# Side-chain swaps in a minibinder against a Kiloniella Rap1a domain protein

The binder covered a mostly helical surface of its target, a Rap1a immunity protein domain-containing protein from Kiloniella. One target helix ran through the site, presenting charged, small and aromatic side chains, with a hydrophobic patch beside it. All structures and binding outcomes described here came from computation, and none was measured.

Target sequence: MKYCIALIFVFFCSKAFSTEINNGNELYHACNTEQEDCDRHIQAVYDTLEYRELICPPRSVTSKEVRDILVKKLSENPKTRHKPSIELLMGWLLKLFPCQ

Starting binder sequence: SPVSSADIAVQANRALYRMFRLRREEGGEGGEEEEPFRLSEAEIERTRRKITMHREQLAEVEASPDADSPESRERMRELRSKIENAQALLAAQ

The two are predicted to dock like this:
């Protein structure tokens, strides 16, 4: 009987930690609670734009600096955070790192 | 189950198509000559060369005396993610 209760509890805890990120509110939440999911999401969008040569970041800019800037953009724009997270990130990255 | 960075990279590339179409509709310009979702042949070849470059950089960091430092571990993680994202972008072509 003790082992059945423990198994059920562990099973439910495992499922509770999956996070889907579709909009800016969910991304912002992940950036405050699920740092790895936040980093994965931001880096995937960043790398896609960089490989497409749609952004031209300076060589001195680090991944941490980019993440910090984008999280700050999320915090400062609560009215637009309901929009798709990928579109928000791309819009900000295109303005931050233009290719001129 | 966790969403992989590769899945996010493919979604990001698809979203570029939507963003470019919305911008064109506002600008009123005709012509849909090149979809932003697809890479040109030149972009594909350049992406392959960047994958090779990132693999070489990864090997250099892995072989360095400082490979176990927090900075080197973060750099290796970043390089592995860049390679994976680029491979996913190419596979979606």

The 93-residue binder began with three helices against this surface. Helix 1 laid Ile8, Ala12, Ala15, Leu16 and Met19 across a strip that included the target's Ala44, Val45, Leu49, Leu54 and Met90. Helix 2 met the target's Tyr51, Arg52 and Glu53, while helix 3 ran past its Gln43, Asp47 and Glu50. Each mutant carried one swap and was ranked against the working design, meaning the best design up to that point.

## L89I

The L89I mutant, altered in helix 3, ranked lower than the starting design. Leu89 had only grazed the target's Tyr51, and isoleucine packed against it more fully, but the binder's His54 lost its hydrogen bond and packing with that same tyrosine. Isoleucine branches close to the backbone and may have disturbed the fit around the ring. Leucine was retained.

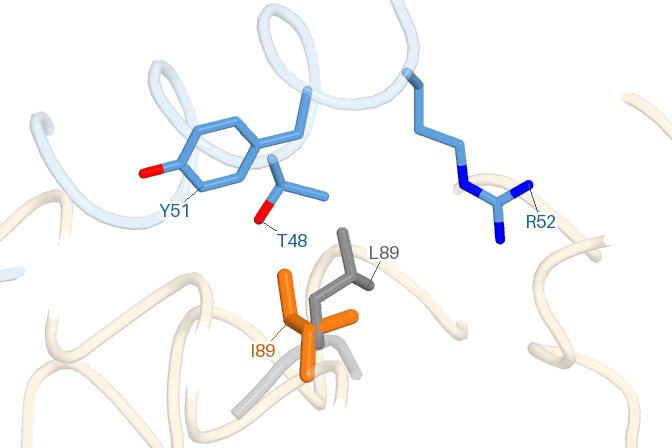
L89I near the target's Thr48, Tyr51 and Arg52, with the old side chain in gray, the new one in orange and target residues in blue. Dashes in these pictures mark polar contacts in a single prediction; only those that persist from model to model count as bonds in the text.

## R38M

Swapping loop residue Arg38 for methionine left the ranking essentially unchanged. Both side chains made only glancing contact with the target's Arg52, so the positive charge here appeared to matter little. The swap was not kept.

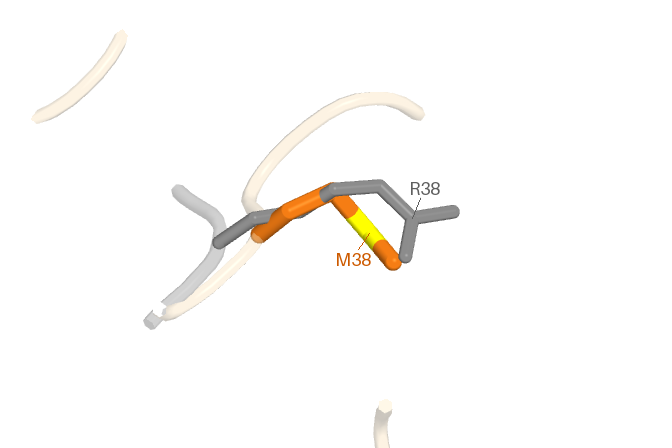
R38M, with no target residue near enough to be drawn.

## H54Y

With H54Y in helix 2, the mutant ranked higher and became the working design. His54 had both hydrogen-bonded to and rested against the target's Tyr51, whereas tyrosine kept only the packing. The binder's Glu43 also settled against the target's Arg52. The larger ring may have offered a better surface for Tyr51, and the hydrogen bond seemed dispensable.

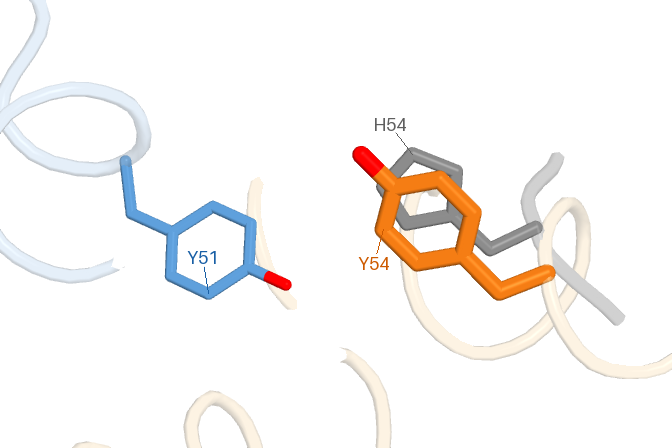
H54Y beside the target's Tyr51.

## A86G

The helix 3 swap A86G ranked higher and was carried forward. Ala86 had pressed against the target's Tyr51, which glycine scarcely reached. In helix 2, Thr47 gained contact with Tyr51, and Lys50 gained a hydrogen bond to the backbone of the target's Glu50 and a salt bridge to its Glu53, although the binder's Glu43 lost its packing with Arg52.

Glycine usually destabilizes a helix, but removing the methyl group here may have let the target's ring sit closer to helix 2.

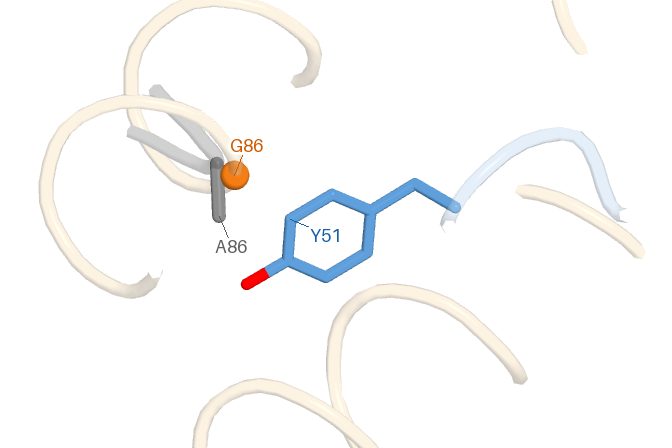
A86G beside the target's Tyr51.

## T52V

No clear change in rank followed T52V in helix 2. Neither threonine nor the similarly shaped valine had a lasting contact with the target. The binder's Phe20 gained contact with the target's Leu54 while its Phe37 lost contact with the target's Arg52, to no net effect. Threonine stayed.

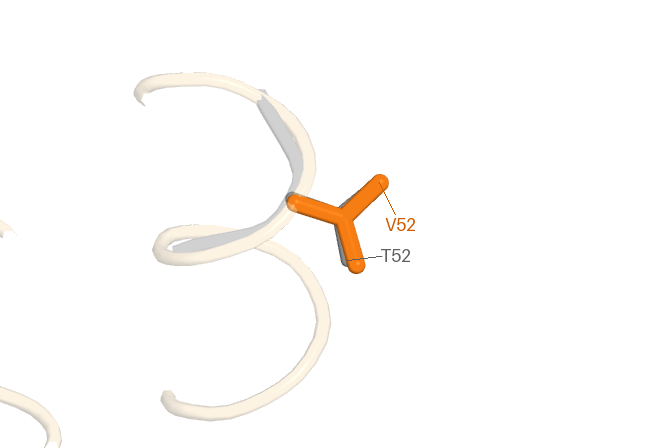
T52V, with no target residue within drawing range.

## K82M

The K82M mutant ranked far lower and was discarded. From helix 3, Lys82 had formed salt bridges with the target's Asp47 and Glu50. Methionine preserved the packing against Asp47 and the backbone hydrogen bond to the target's Tyr51, but could not pair with either acid. The binder's Glu78 also traded a backbone hydrogen bond to the target's Gln43 for packing against Ser63. Because methionine is close to lysine in size, the missing charge was the likeliest cause.

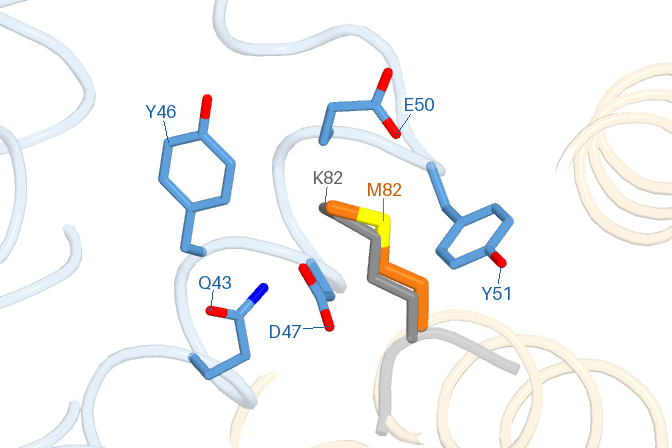
K82M among the target's Gln43, Tyr46, Asp47, Glu50 and Tyr51.

## K50Y

K50Y, in helix 2, ranked level with the working design and was not adopted. Lysine had formed a salt bridge with the target's Glu53 and a hydrogen bond to the backbone of its Glu50. Tyrosine gave these up, but hydrogen-bonded to Glu53 and still lay against the target's Tyr51. A neutral side chain that could both pack and donate a hydrogen bond apparently sufficed.

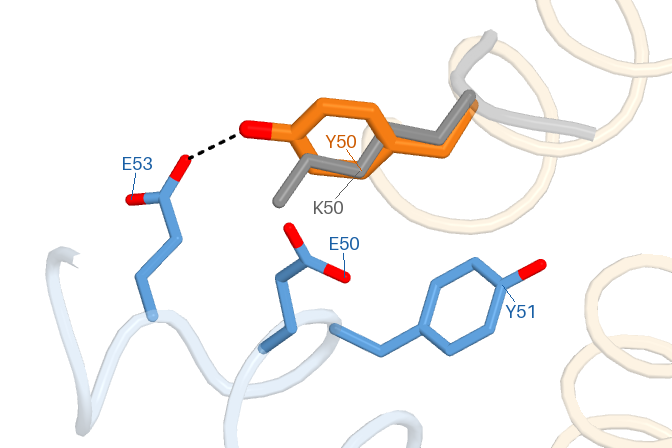
K50Y near the target's Glu50, Tyr51 and Glu53.

## E43D

Shortening Glu43 of helix 2 to aspartate made no appreciable difference to the rank. The salt bridge with the target's Arg52 survived, which probably explained the tolerance. The binder's Arg46 came near that like-charged arginine, and its Phe37 and Lys50 lost contacts with the target's Arg52 and Glu50, respectively, without evident cost. Glutamate remained.

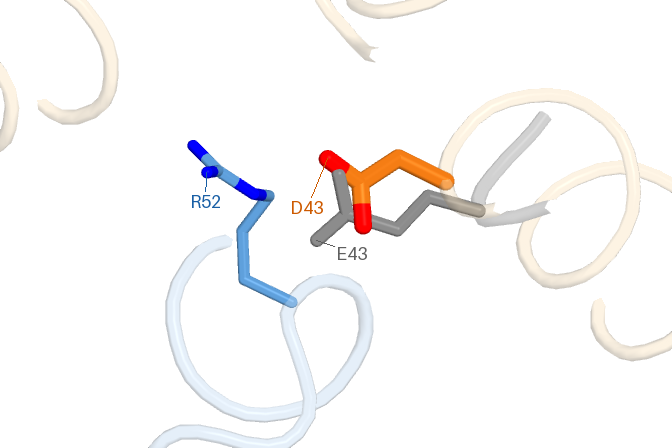
E43D facing the target's Arg52.

## S81W

The S81W mutant ranked higher and replaced the working design. Ser81, in helix 3, had only brushed the target's Gln43 and Asp47, while tryptophan spread across its Glu36, Asp39, Arg40 and Gln43. The binder's Arg77 also formed salt bridges with Glu36 and Asp39.

The broad indole ring probably suited the carbon-rich stems of these polar side chains. Together with the new charge pairs, this seemed to outweigh the loss of contacts from the binder's Phe37 to the target's Arg52 and from its Glu78 to Gln43.

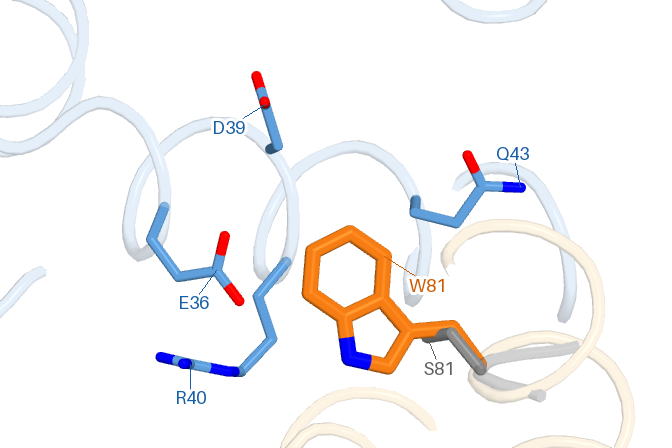
S81W against the target's Glu36, Asp39, Arg40 and Gln43.

## R38G

The ranking held steady when Arg38 became glycine. Like arginine and methionine at this loop position, glycine had only marginal contact with the target's Arg52, suggesting that the side chain contributed little. Arginine was left in place.

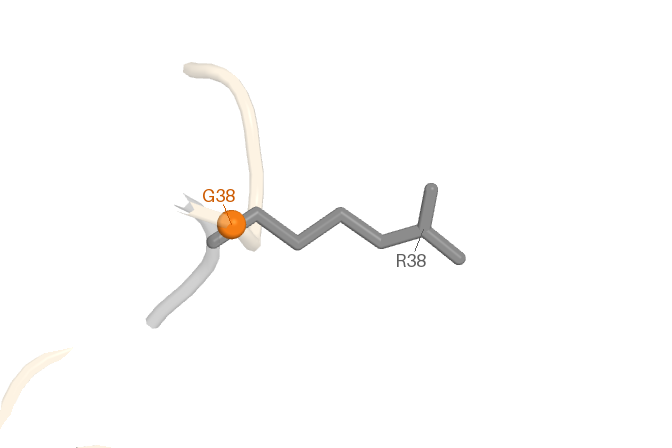
R38G, with no target residue close enough to appear.

## Y17E

Y17E in helix 1 ranked neither higher nor lower and was set aside. Neither residue engaged the target consistently, which probably explained why so large a chemical change was tolerated. The binder's Met19 lost contact with the target's Met90 without a visible penalty.

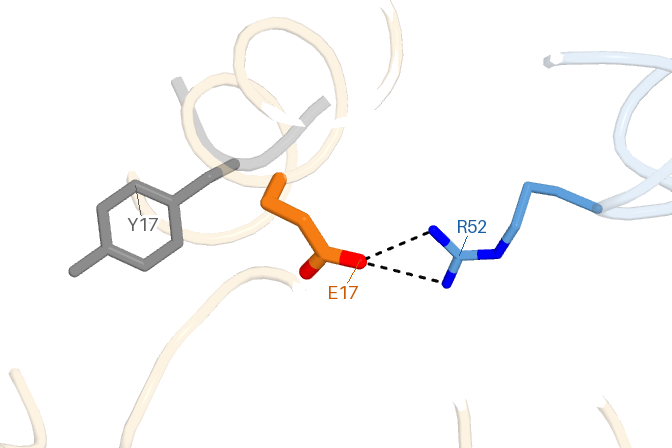
Y17E with the target's Arg52 nearby.

## A9K

With A9K in helix 1, the mutant ranked far lower. Ala9 had sat close enough for a backbone hydrogen bond to the target's Thr48, whereas lysine merely skimmed the target's Ala44. The binder's Ser5, Ala12 and Asn13 lost their respective contacts with the target's Arg40, Thr48 and Arg52, although its Ala15 gained one with Ile86.

Losses spread over several turns suggested that the long side chain had shifted the helix out of its seat. Alanine was retained.

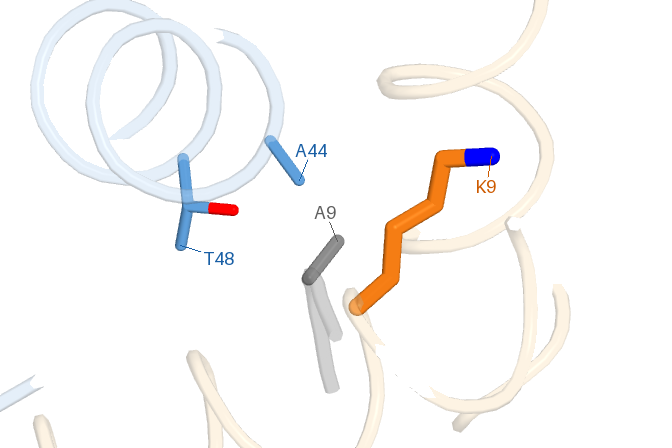
A9K near the target's Ala44 and Thr48.

## L89R

Arginine in place of Leu89 ranked lower and was rejected. In the working design, leucine nestled against the target's Thr48 and Tyr51. Arginine kept Tyr51 but brought its positive charge up to the target's Arg52, which lost its salt bridge with the binder's Glu43 and its contact with Leu39. The Ala9 backbone hydrogen bond to Thr48 also disappeared, and a new one between the binder's Ser1 and the target's Ser18 did not compensate.

Repulsion probably contributed, but the isoleucine result suggested that this position was sensitive to shape as well.

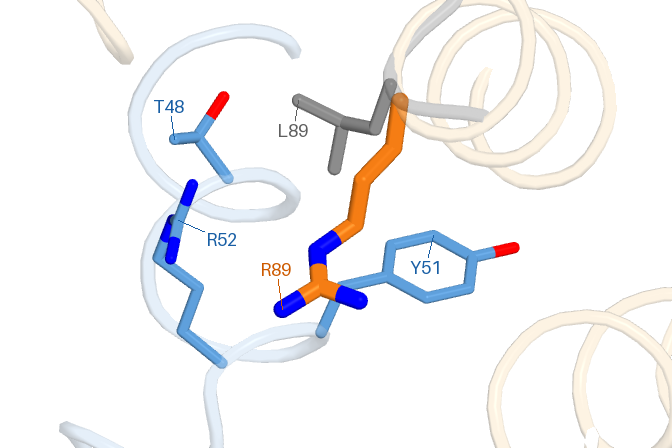
L89R among the target's Thr48, Tyr51 and Arg52.

## E78Q

E78Q, in helix 3, produced a comparable rank and was not kept. Glutamate had hydrogen-bonded to the target's Ser63, while glutamine instead lay against its Gln43 and made a backbone hydrogen bond there. The binder's Arg77 lost its salt bridge to the target's Glu36, and its Glu74 approached the like-charged Asp39. This edge of the interface seemed to accept more than one polar arrangement.

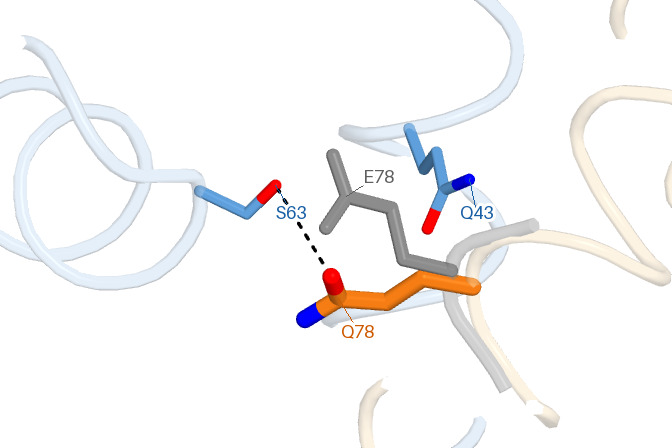
E78Q near the target's Gln43 and Ser63.

## N85D

The N85D mutant ranked far lower, so asparagine stayed. From helix 3, Asn85 had rested on the target's Ala44 and Asp47 and hydrogen-bonded to the latter. Aspartate filled the same space, but replaced a hydrogen-bond donor with a negative charge beside Asp47. The likely repulsion appeared to unsettle helix 1 too, where Ser5, Ala9 and Ala12 lost contacts with the target's Arg40, Thr48 and Val45, respectively.

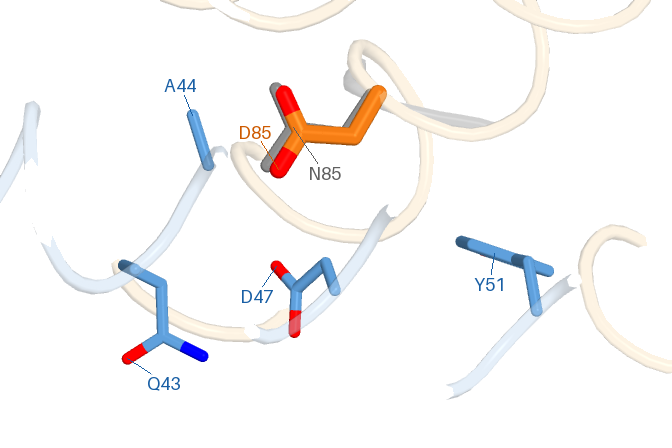
N85D among the target's Gln43, Ala44, Asp47 and Tyr51.

## Y54H

Restoring histidine with Y54H had no clear effect on the rank, and tyrosine was kept. Histidine made only slight contact with the target's Tyr51, where tyrosine had packed, and the binder's Glu78 regained its backbone hydrogen bond to the target's Gln43. The earlier advantage of tyrosine was therefore not reproduced. It may have mattered less once Gly86 and Trp81 were present, though the contacts did not settle this.

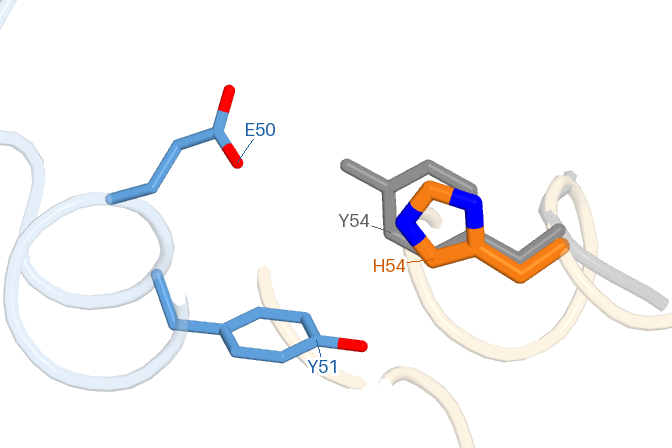
Y54H near the target's Glu50 and Tyr51.

## I51L

The helix 2 mutant I51L ranked on a par with the working design. Isoleucine had leaned on the target's Tyr51, and leucine largely withdrew from it. Other binder residues still surrounded the ring, which may have made this contact expendable. The swap was not adopted.

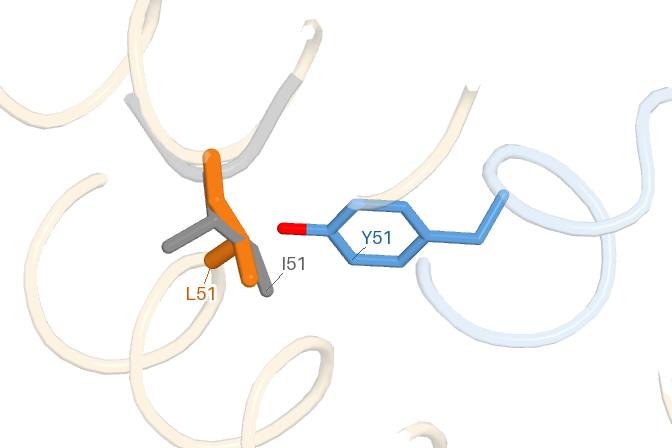
I51L beside the target's Tyr51.

## F37D

Replacing loop residue Phe37 with aspartate did not move the ranking. Both side chains stayed at the fringe of the target's Arg52, and the new acid formed no salt bridge with it. An opposite charge in the vicinity was apparently not enough to help, and phenylalanine remained.

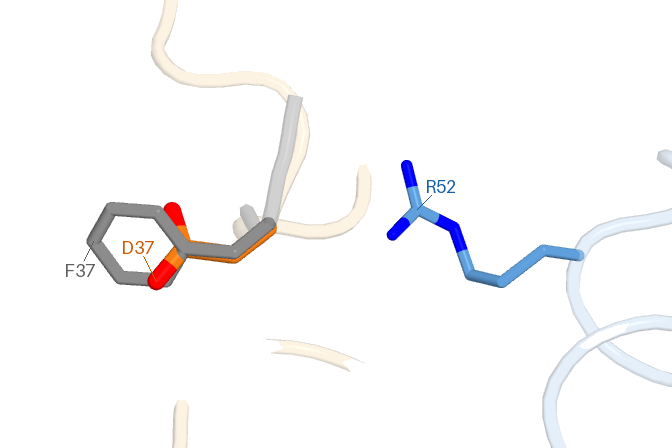
F37D near the target's Arg52.

## K82R

K82R ranked alongside the working design, which kept its lysine. Arginine preserved the salt bridge to the target's Asp47 and the backbone hydrogen bond to Tyr51, losing the pairing with Glu50 but gaining a hydrogen bond to Ser63. The binder's Arg77 lost its bridge to the target's Glu36, and its Glu74 neared the like-charged Asp39. Set against the methionine result, this pointed to a positive charge beside Asp47 as the important feature.

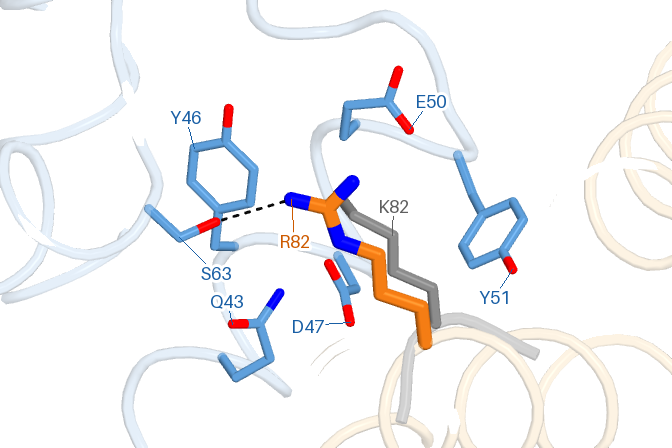
K82R among the target's Gln43, Tyr46, Asp47, Glu50, Tyr51 and Ser63.

## The best design

The best design combined H54Y, A86G and S81W. It ranked far higher than the starting design, and its interface was predicted with confidence.

Final binder sequence: SPVSSADIAVQANRALYRMFRLRREEGGEGGEEEEPFRLSEAEIERTRRKITMYREQLAEVEASPDADSPESRERMRELRWKIENGQALLAAQ

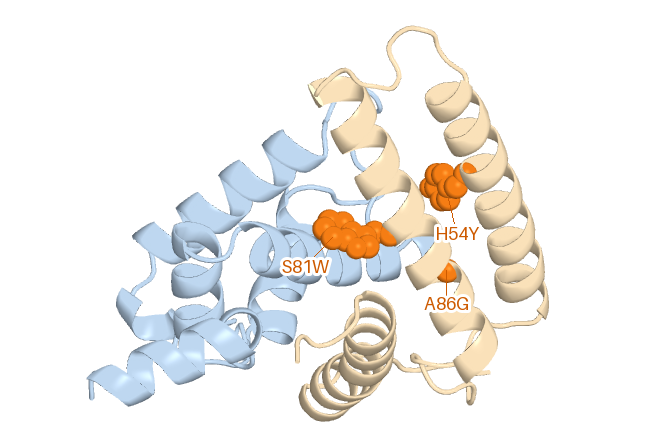
The final complex, with the target in pale blue, the binder in pale orange and side chains that differ from the start as orange spheres.

## What the predictions favored on this target

The predictions favored a positive charge and a neutral hydrogen-bond donor at the target's Asp47, supplied by lysine or arginine at binder position 82 and asparagine at 85. They also favored a small residue at position 9, where helix 1 closely approached the target's Thr48. Binder residues Ile8, Ala12, Ala15, Leu16 and Met19 continued the nonpolar face of that helix, and Arg18 paired with the target's Glu87, although none of these was varied.

Around the target's Tyr51, the preferred arrangement was glycine at binder position 86, leucine at 89 and a ring at 54, where tyrosine's edge over histidine depended on the background. Tryptophan at 81 extended the interface over the target's Glu36, Asp39, Arg40 and Gln43, supported by the binder's Arg77. Either acid at position 43 served the target's Arg52, and lysine or tyrosine at 50 served its Glu53. Binder positions 17, 37, 38, 51, 52 and 78 tolerated the swaps tried without gaining from them.

The changes to avoid, according to the predictions, were removing the charge at binder position 82, placing an acid at 85, introducing a long side chain at 9, and replacing Leu89 with isoleucine or arginine.